Interviewer: The target is a bacterial rhodanese domain-containing protein: MPKRISPEEANDLLQQGYTYVDVRSEAEFEACHPAGAVNIPFMHRSAAGMTPNPLFIEAFETAFPPESKIVLGCAGGNRSLKAAQLLEATGREDLVECRTGFGGARDAAGQVIEKGWQDSGLPCEVGQPPQRSWEAVRSKLPSR

The starting minibinder is: MEELLELFKELVKEKRKKGKINNEEIFYTFMYFVPDNIEEILKKYGIDYDDYVKEFEKEAKEMLKKLKSQ

Designer: All structures and effects on binding here are computed predictions, not measurements.

Interviewer: The first candidate changes binder glutamate 2 to lysine, asparagine 23 to aspartate and methionine 31 to leucine. The originals touch target Met1, Ile57 and Phe42, respectively. Does predicted binding drop?

Designer: Yes, steeply, so the starting design remains the reference. No reliable placement emerges. Asp23 might be repelled by nearby target Glu58 and Glu61, but any of the mutations could be responsible.

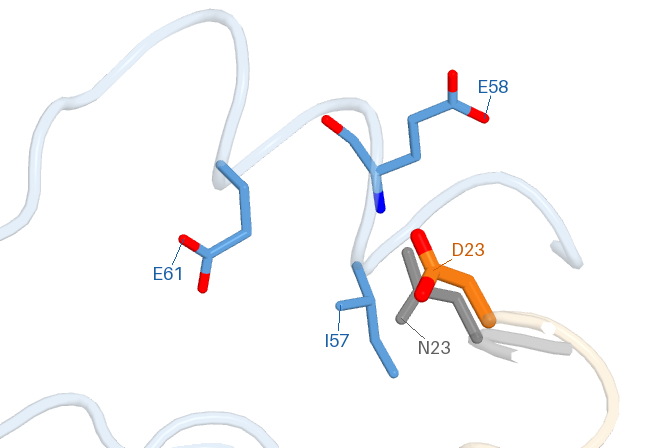
Asparagine 23 to aspartate near target Ile57, Glu58 and Glu61, with the old side chain gray, the new orange and target residues blue. These views use one predicted model apiece and draw its polar contacts as dashes; a bond that most other predictions lack is treated as absent in the text.

Interviewer: Next come phenylalanine 27 to valine, methionine 31 to glutamine and tyrosine 49 to glutamate. In the second helix, Phe27 contacts target Phe42, Pro52, Asn53 and Leu86, and Met31 contacts Phe42. Tyr49 has no steady partner. Is recognition compromised?

Designer: No, predicted recognition improves, and this becomes the reference. Val27 meets target Pro54 and Ile57, Gln31 meets Pro52, and Glu49 stays clear. Binder Phe30 gains target Phe42, so removing bulk may let the helix reseat, though no mutation is isolated.

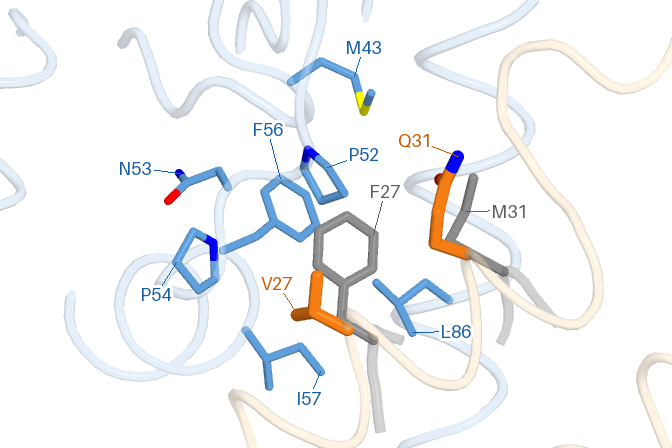
Phenylalanine 27 to valine and methionine 31 to glutamine, with target Pro52, Pro54 and Ile57.

Interviewer: Consider lysine 9 to isoleucine, glutamate 24 to isoleucine and glutamine 31 to phenylalanine, replacing contacts with target Ala89, Pro54 and Pro52, respectively. Harmful or helpful?

Designer: Very harmful, the prediction suggests, and the binding arrangement becomes uncertain. Phe31 may crowd the interface, or these partly exposed sites may suit polar residues.

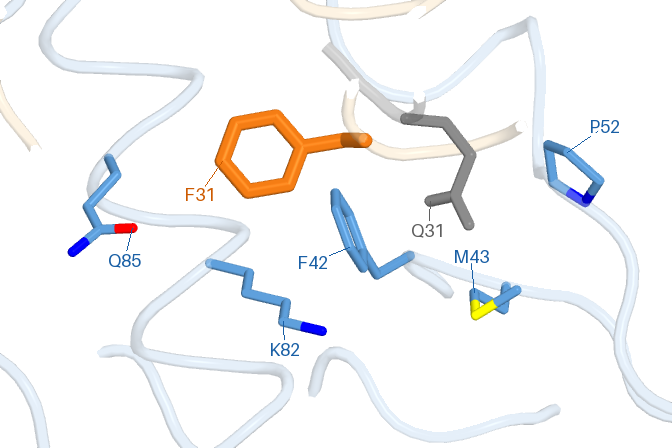
Glutamine 31 to phenylalanine near target Phe42, Met43 and Pro52.

Interviewer: Rate leucine 5 to valine, lysine 9 to serine and isoleucine 38 to lysine. Leu5 touches target Gln85, Lys9 touches Ala89, and Ile38 grazes Lys82.

Designer: They hurt predicted binding. Val5 and Ser9 keep those partners, while Lys38 has none, although binder Asp36 gains a salt bridge to target Lys82. The shorter side chains perhaps cover less surface.

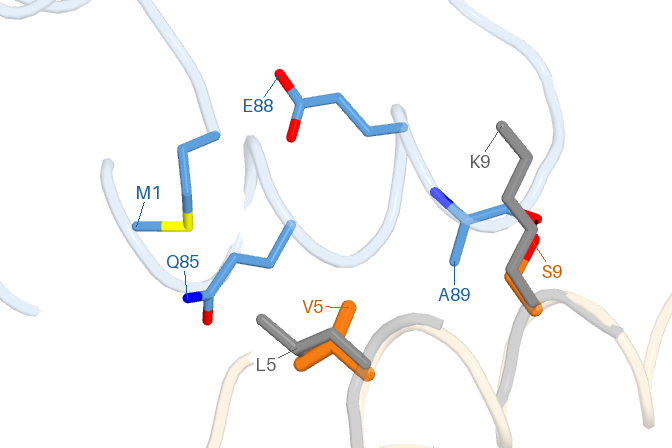
Lysine 9 to serine and leucine 5 to valine, by target Gln85, Glu88 and Ala89.

Interviewer: Judge valine 34 to alanine, in a binder loop resting against target Lys82. Does binding drop?

Designer: Yes, it is predicted to drop. Ala34 hydrogen-bonds to that lysine through its backbone, but this probably cannot replace valine's nonpolar contact.

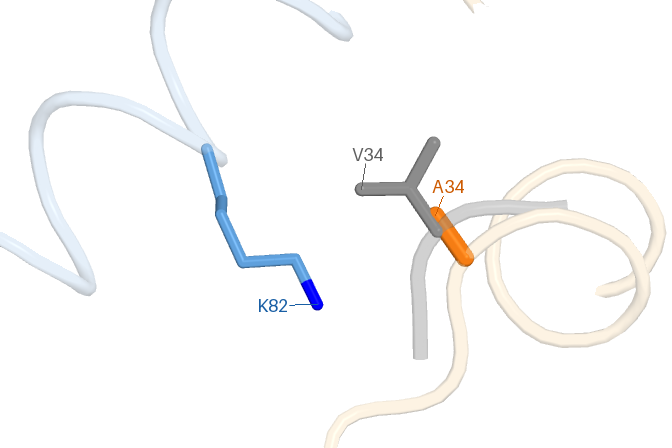
Valine 34 to alanine beside target Lys82.

Interviewer: Binder Ile26 lies against target Ile57 and Thr90. Does isoleucine 26 to tyrosine compromise recognition?

Designer: Yes, severely in the prediction, with no dependable fit. The large polar-tipped ring likely overfills a snug, mostly nonpolar site.

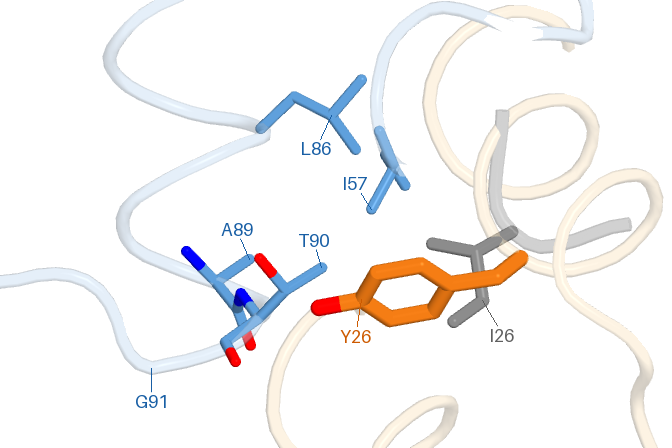
Isoleucine 26 to tyrosine, overlaid on the reference pose near target Ile57, Leu86 and Thr90.

Interviewer: Take leucine 5 to tyrosine, arginine 16 to glutamate and valine 27 to arginine. Leu5 meets target Gln85, Arg16 hydrogen-bonds to target Thr90's backbone, and Val27 touches target Pro54 and Ile57. Harmful or helpful?

Designer: Strongly harmful, as modelled, with no trustworthy complex. Glutamate cannot donate arginine's hydrogen bond, and Arg27 would bring charge into a greasy patch. Either could matter, as could Tyr5.

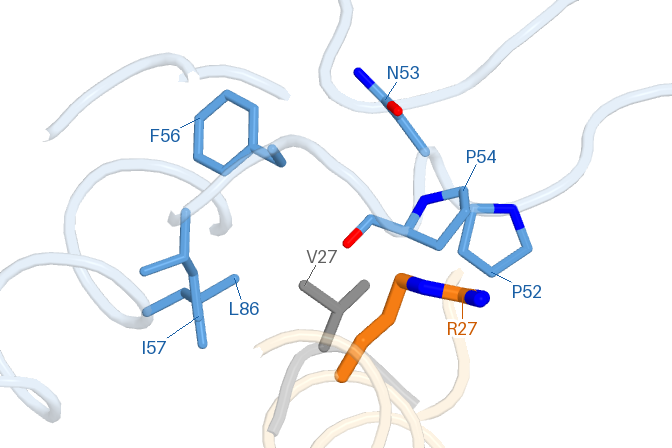
Valine 27 to arginine, overlaid on the reference pose near target Pro54, Ile57 and Leu86.

Interviewer: Rate aspartate 36 to isoleucine. This loop residue touches target Met43, and its backbone hydrogen-bonds to target Lys82.

Designer: It hurts predicted binding, so the reference stands. Ile36 keeps Met43 but loses the hydrogen bond. Binder Phe8 also loses target Leu86 and Ala89, while binder Lys9 gains a salt bridge to target Glu88. In this sequence, the mutation seems to shift the first helix without anchoring the loop.

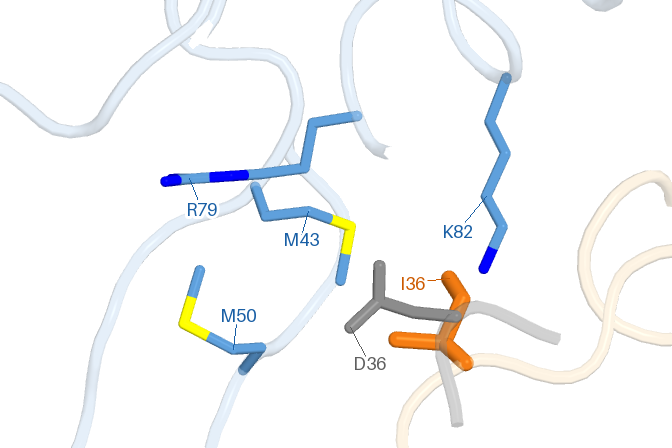
Aspartate 36 to isoleucine, with target Met43, Arg79 and Lys82.

Interviewer: Judge aspartate 48 to serine, glutamate 57 to lysine and alanine 60 to isoleucine, in a binder loop and the fourth helix. None steadily touches the target. Does binding drop?

Designer: No, predicted binding climbs, making this the reference. The new residues also stay off the target, and binder Phe8 loses target Leu86, so contacts don't explain the gain. The binder's own packing or charge balance may improve.

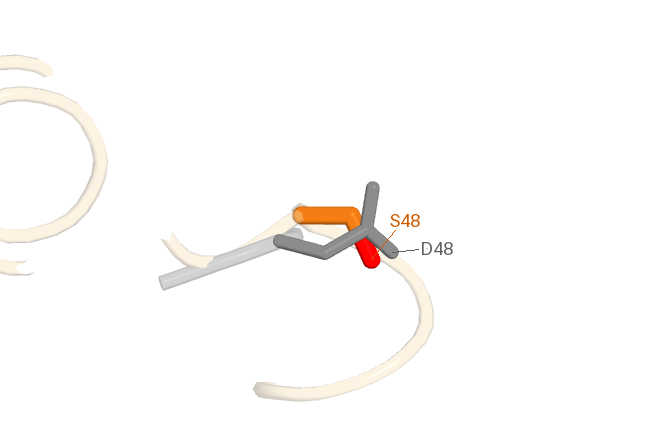
Aspartate 48 to serine, with no target residue close enough to draw.

Interviewer: Now leucine 5 to phenylalanine, arginine 16 to isoleucine and tyrosine 28 to methionine. The originals engage target Gln85, the Thr90 backbone, and Pro52 with Pro54, respectively. Is recognition compromised?

Designer: Yes, predicted recognition suffers greatly. Phe5 retains target Gln85, but Ile16 loses hold and Met28 keeps only Pro52. The missing hydrogen bond and the lost ring against the prolines may both contribute.

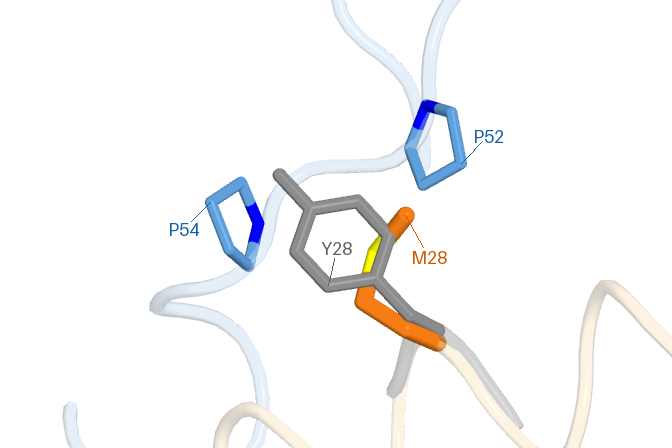
Tyrosine 28 to methionine beside target Pro52 and Pro54.

Interviewer: Is arginine 16 to leucine alone, at that hydrogen bond to target Thr90, harmful or helpful?

Designer: Very harmful, by prediction, and the binder finds no convincing position. Like glutamate and isoleucine, leucine lacks a long hydrogen-bond donor, which suggests that Arg16 anchors the first helix.

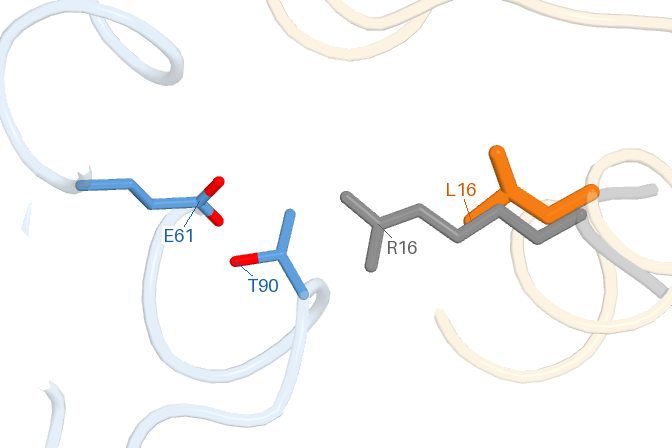
Arginine 16 to leucine, overlaid on the reference pose near target Glu61 and Thr90.

Interviewer: Rate aspartate 36 to isoleucine on the current reference, where Asp36 still touches target Met43 and hydrogen-bonds to Lys82.

Designer: It helps predicted binding this time and joins the reference. Ile36 nestles against target Phe42, Met43 and Arg79, and its backbone hydrogen-bonds to target Asn78. The two Ile36 candidates differ only at binder positions 48, 57 and 60, so those changes may let the loop settle where a nonpolar side chain pays off.

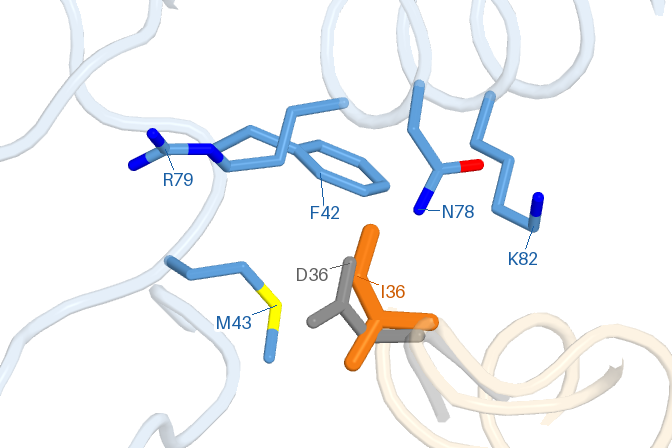
Aspartate 36 to isoleucine among target Phe42, Met43, Asn78 and Arg79.

Interviewer: Judge isoleucine 26 to arginine, phenylalanine 30 to leucine and isoleucine 36 to methionine. Ile26 touches target Ile57 and Thr90, Phe30 spans target Phe42, Lys82, Gln85 and Leu86, and Ile36 has the contacts just described. Does binding drop?

Designer: Yes, predicted binding falls sharply, leaving no credible arrangement. Arg26 may be too large and polar, like tyrosine, and Leu30 too small. Met36's share is unknown.

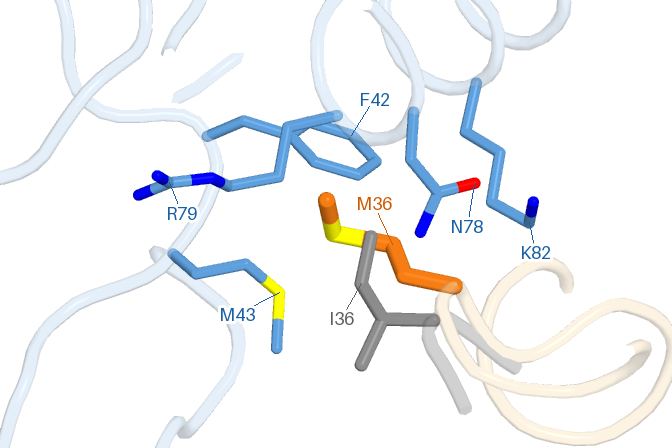
Isoleucine 36 to methionine, overlaid on the reference pose near target Phe42, Met43 and Arg79.

Interviewer: Does glutamine 31 to methionine, beside target Pro52, compromise recognition?

Designer: No, predicted recognition is essentially unaffected, and the reference keeps glutamine. Met31 adds target Phe42 and Met43, while binder Glu24 loses a salt bridge to target Arg144. These effects may cancel.

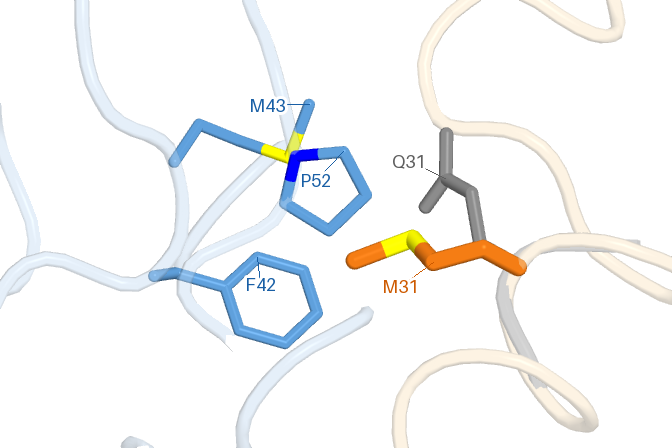
Glutamine 31 to methionine, with target Phe42, Met43 and Pro52.

Interviewer: Consider glutamate 2 to isoleucine, lysine 9 to phenylalanine and asparagine 23 to glutamine, which sit against target Met1, Ala89 and Ile57, respectively. Harmful or helpful?

Designer: Markedly harmful, the prediction indicates. The placement is too uncertain to read contacts from, so the cause remains open.

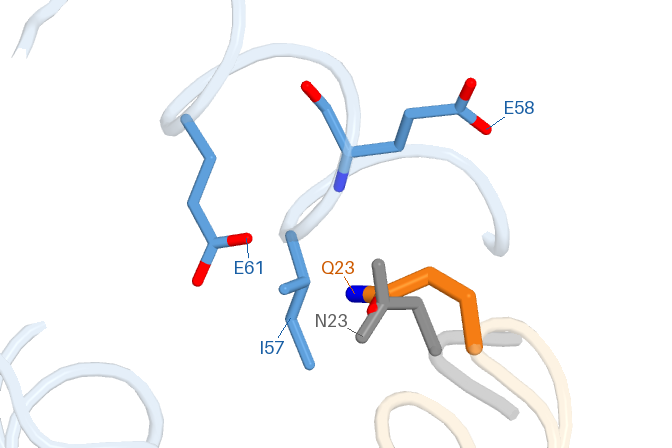
Asparagine 23 to glutamine, overlaid on the reference pose near target Ile57, Glu58 and Glu61.

Interviewer: Rate phenylalanine 8 to tyrosine, isoleucine 26 to alanine and phenylalanine 30 to isoleucine. Phe8 touches target Ala89, Ile26 meets target Ile57 and Thr90, and Phe30 spans target Phe42, Lys82, Gln85 and Leu86.

Designer: They hurt predicted binding badly, and no well-defined complex results. Shrinking positions 26 and 30 plausibly hollows out the central contact, though Tyr8's hydroxyl could also interfere.

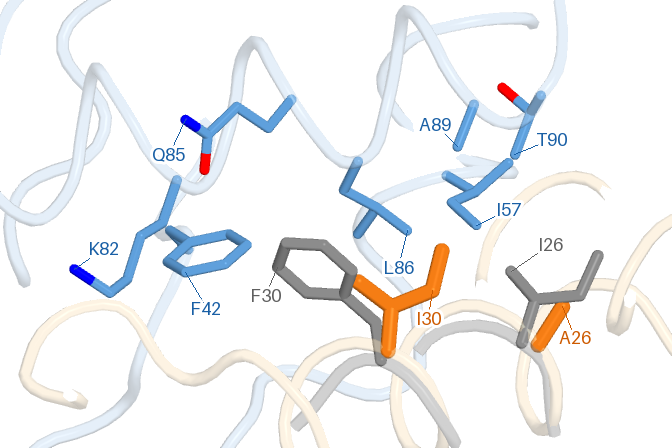
Phenylalanine 30 to isoleucine and isoleucine 26 to alanine, overlaid on the reference pose near target Phe42, Ile57 and Leu86.

Interviewer: Which design comes out best?

Designer: The reference carrying Val27, Gln31, Ile36, Ser48, Glu49, Lys57 and Ile60. It has a confidently modelled interface and far better predicted binding than the start: MEELLELFKELVKEKRKKGKINNEEIVYTFQYFVPINIEEILKKYGISEDDYVKEFKKEIKEMLKKLKSQ

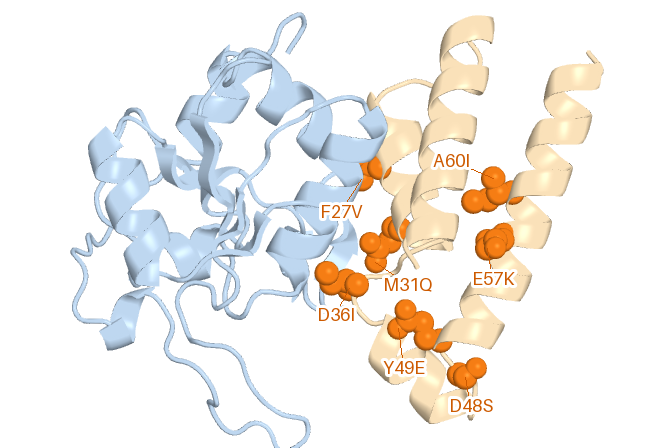
The final complex, target pale blue and binder pale orange, with side chains that differ from the start as orange spheres.

Interviewer: What does this target want from a binder?

Designer: The predictions favor a closely fitted, nonpolar helical face. Binder Ile26 and a compact Val27 cover target Ile57, while aromatic Phe30 spans target Phe42 and Leu86, and Tyr28 lies against target Pro52 and Pro54. Position 31 accepts glutamine or methionine.

On one flank, binder Arg16 supplies a long donor to target Thr90's backbone. On the other, binder Val34 rests on target Lys82 and Ile36 reaches target Phe42 and Met43, although Ile36 is favored only alongside the changes away from the interface.

The clearest things to avoid are removing Arg16's donor, enlarging position 26 and trimming Val34. Shrinking Phe30 or putting a charge at 27 also looks unfavorable, but that evidence comes only from combined mutations.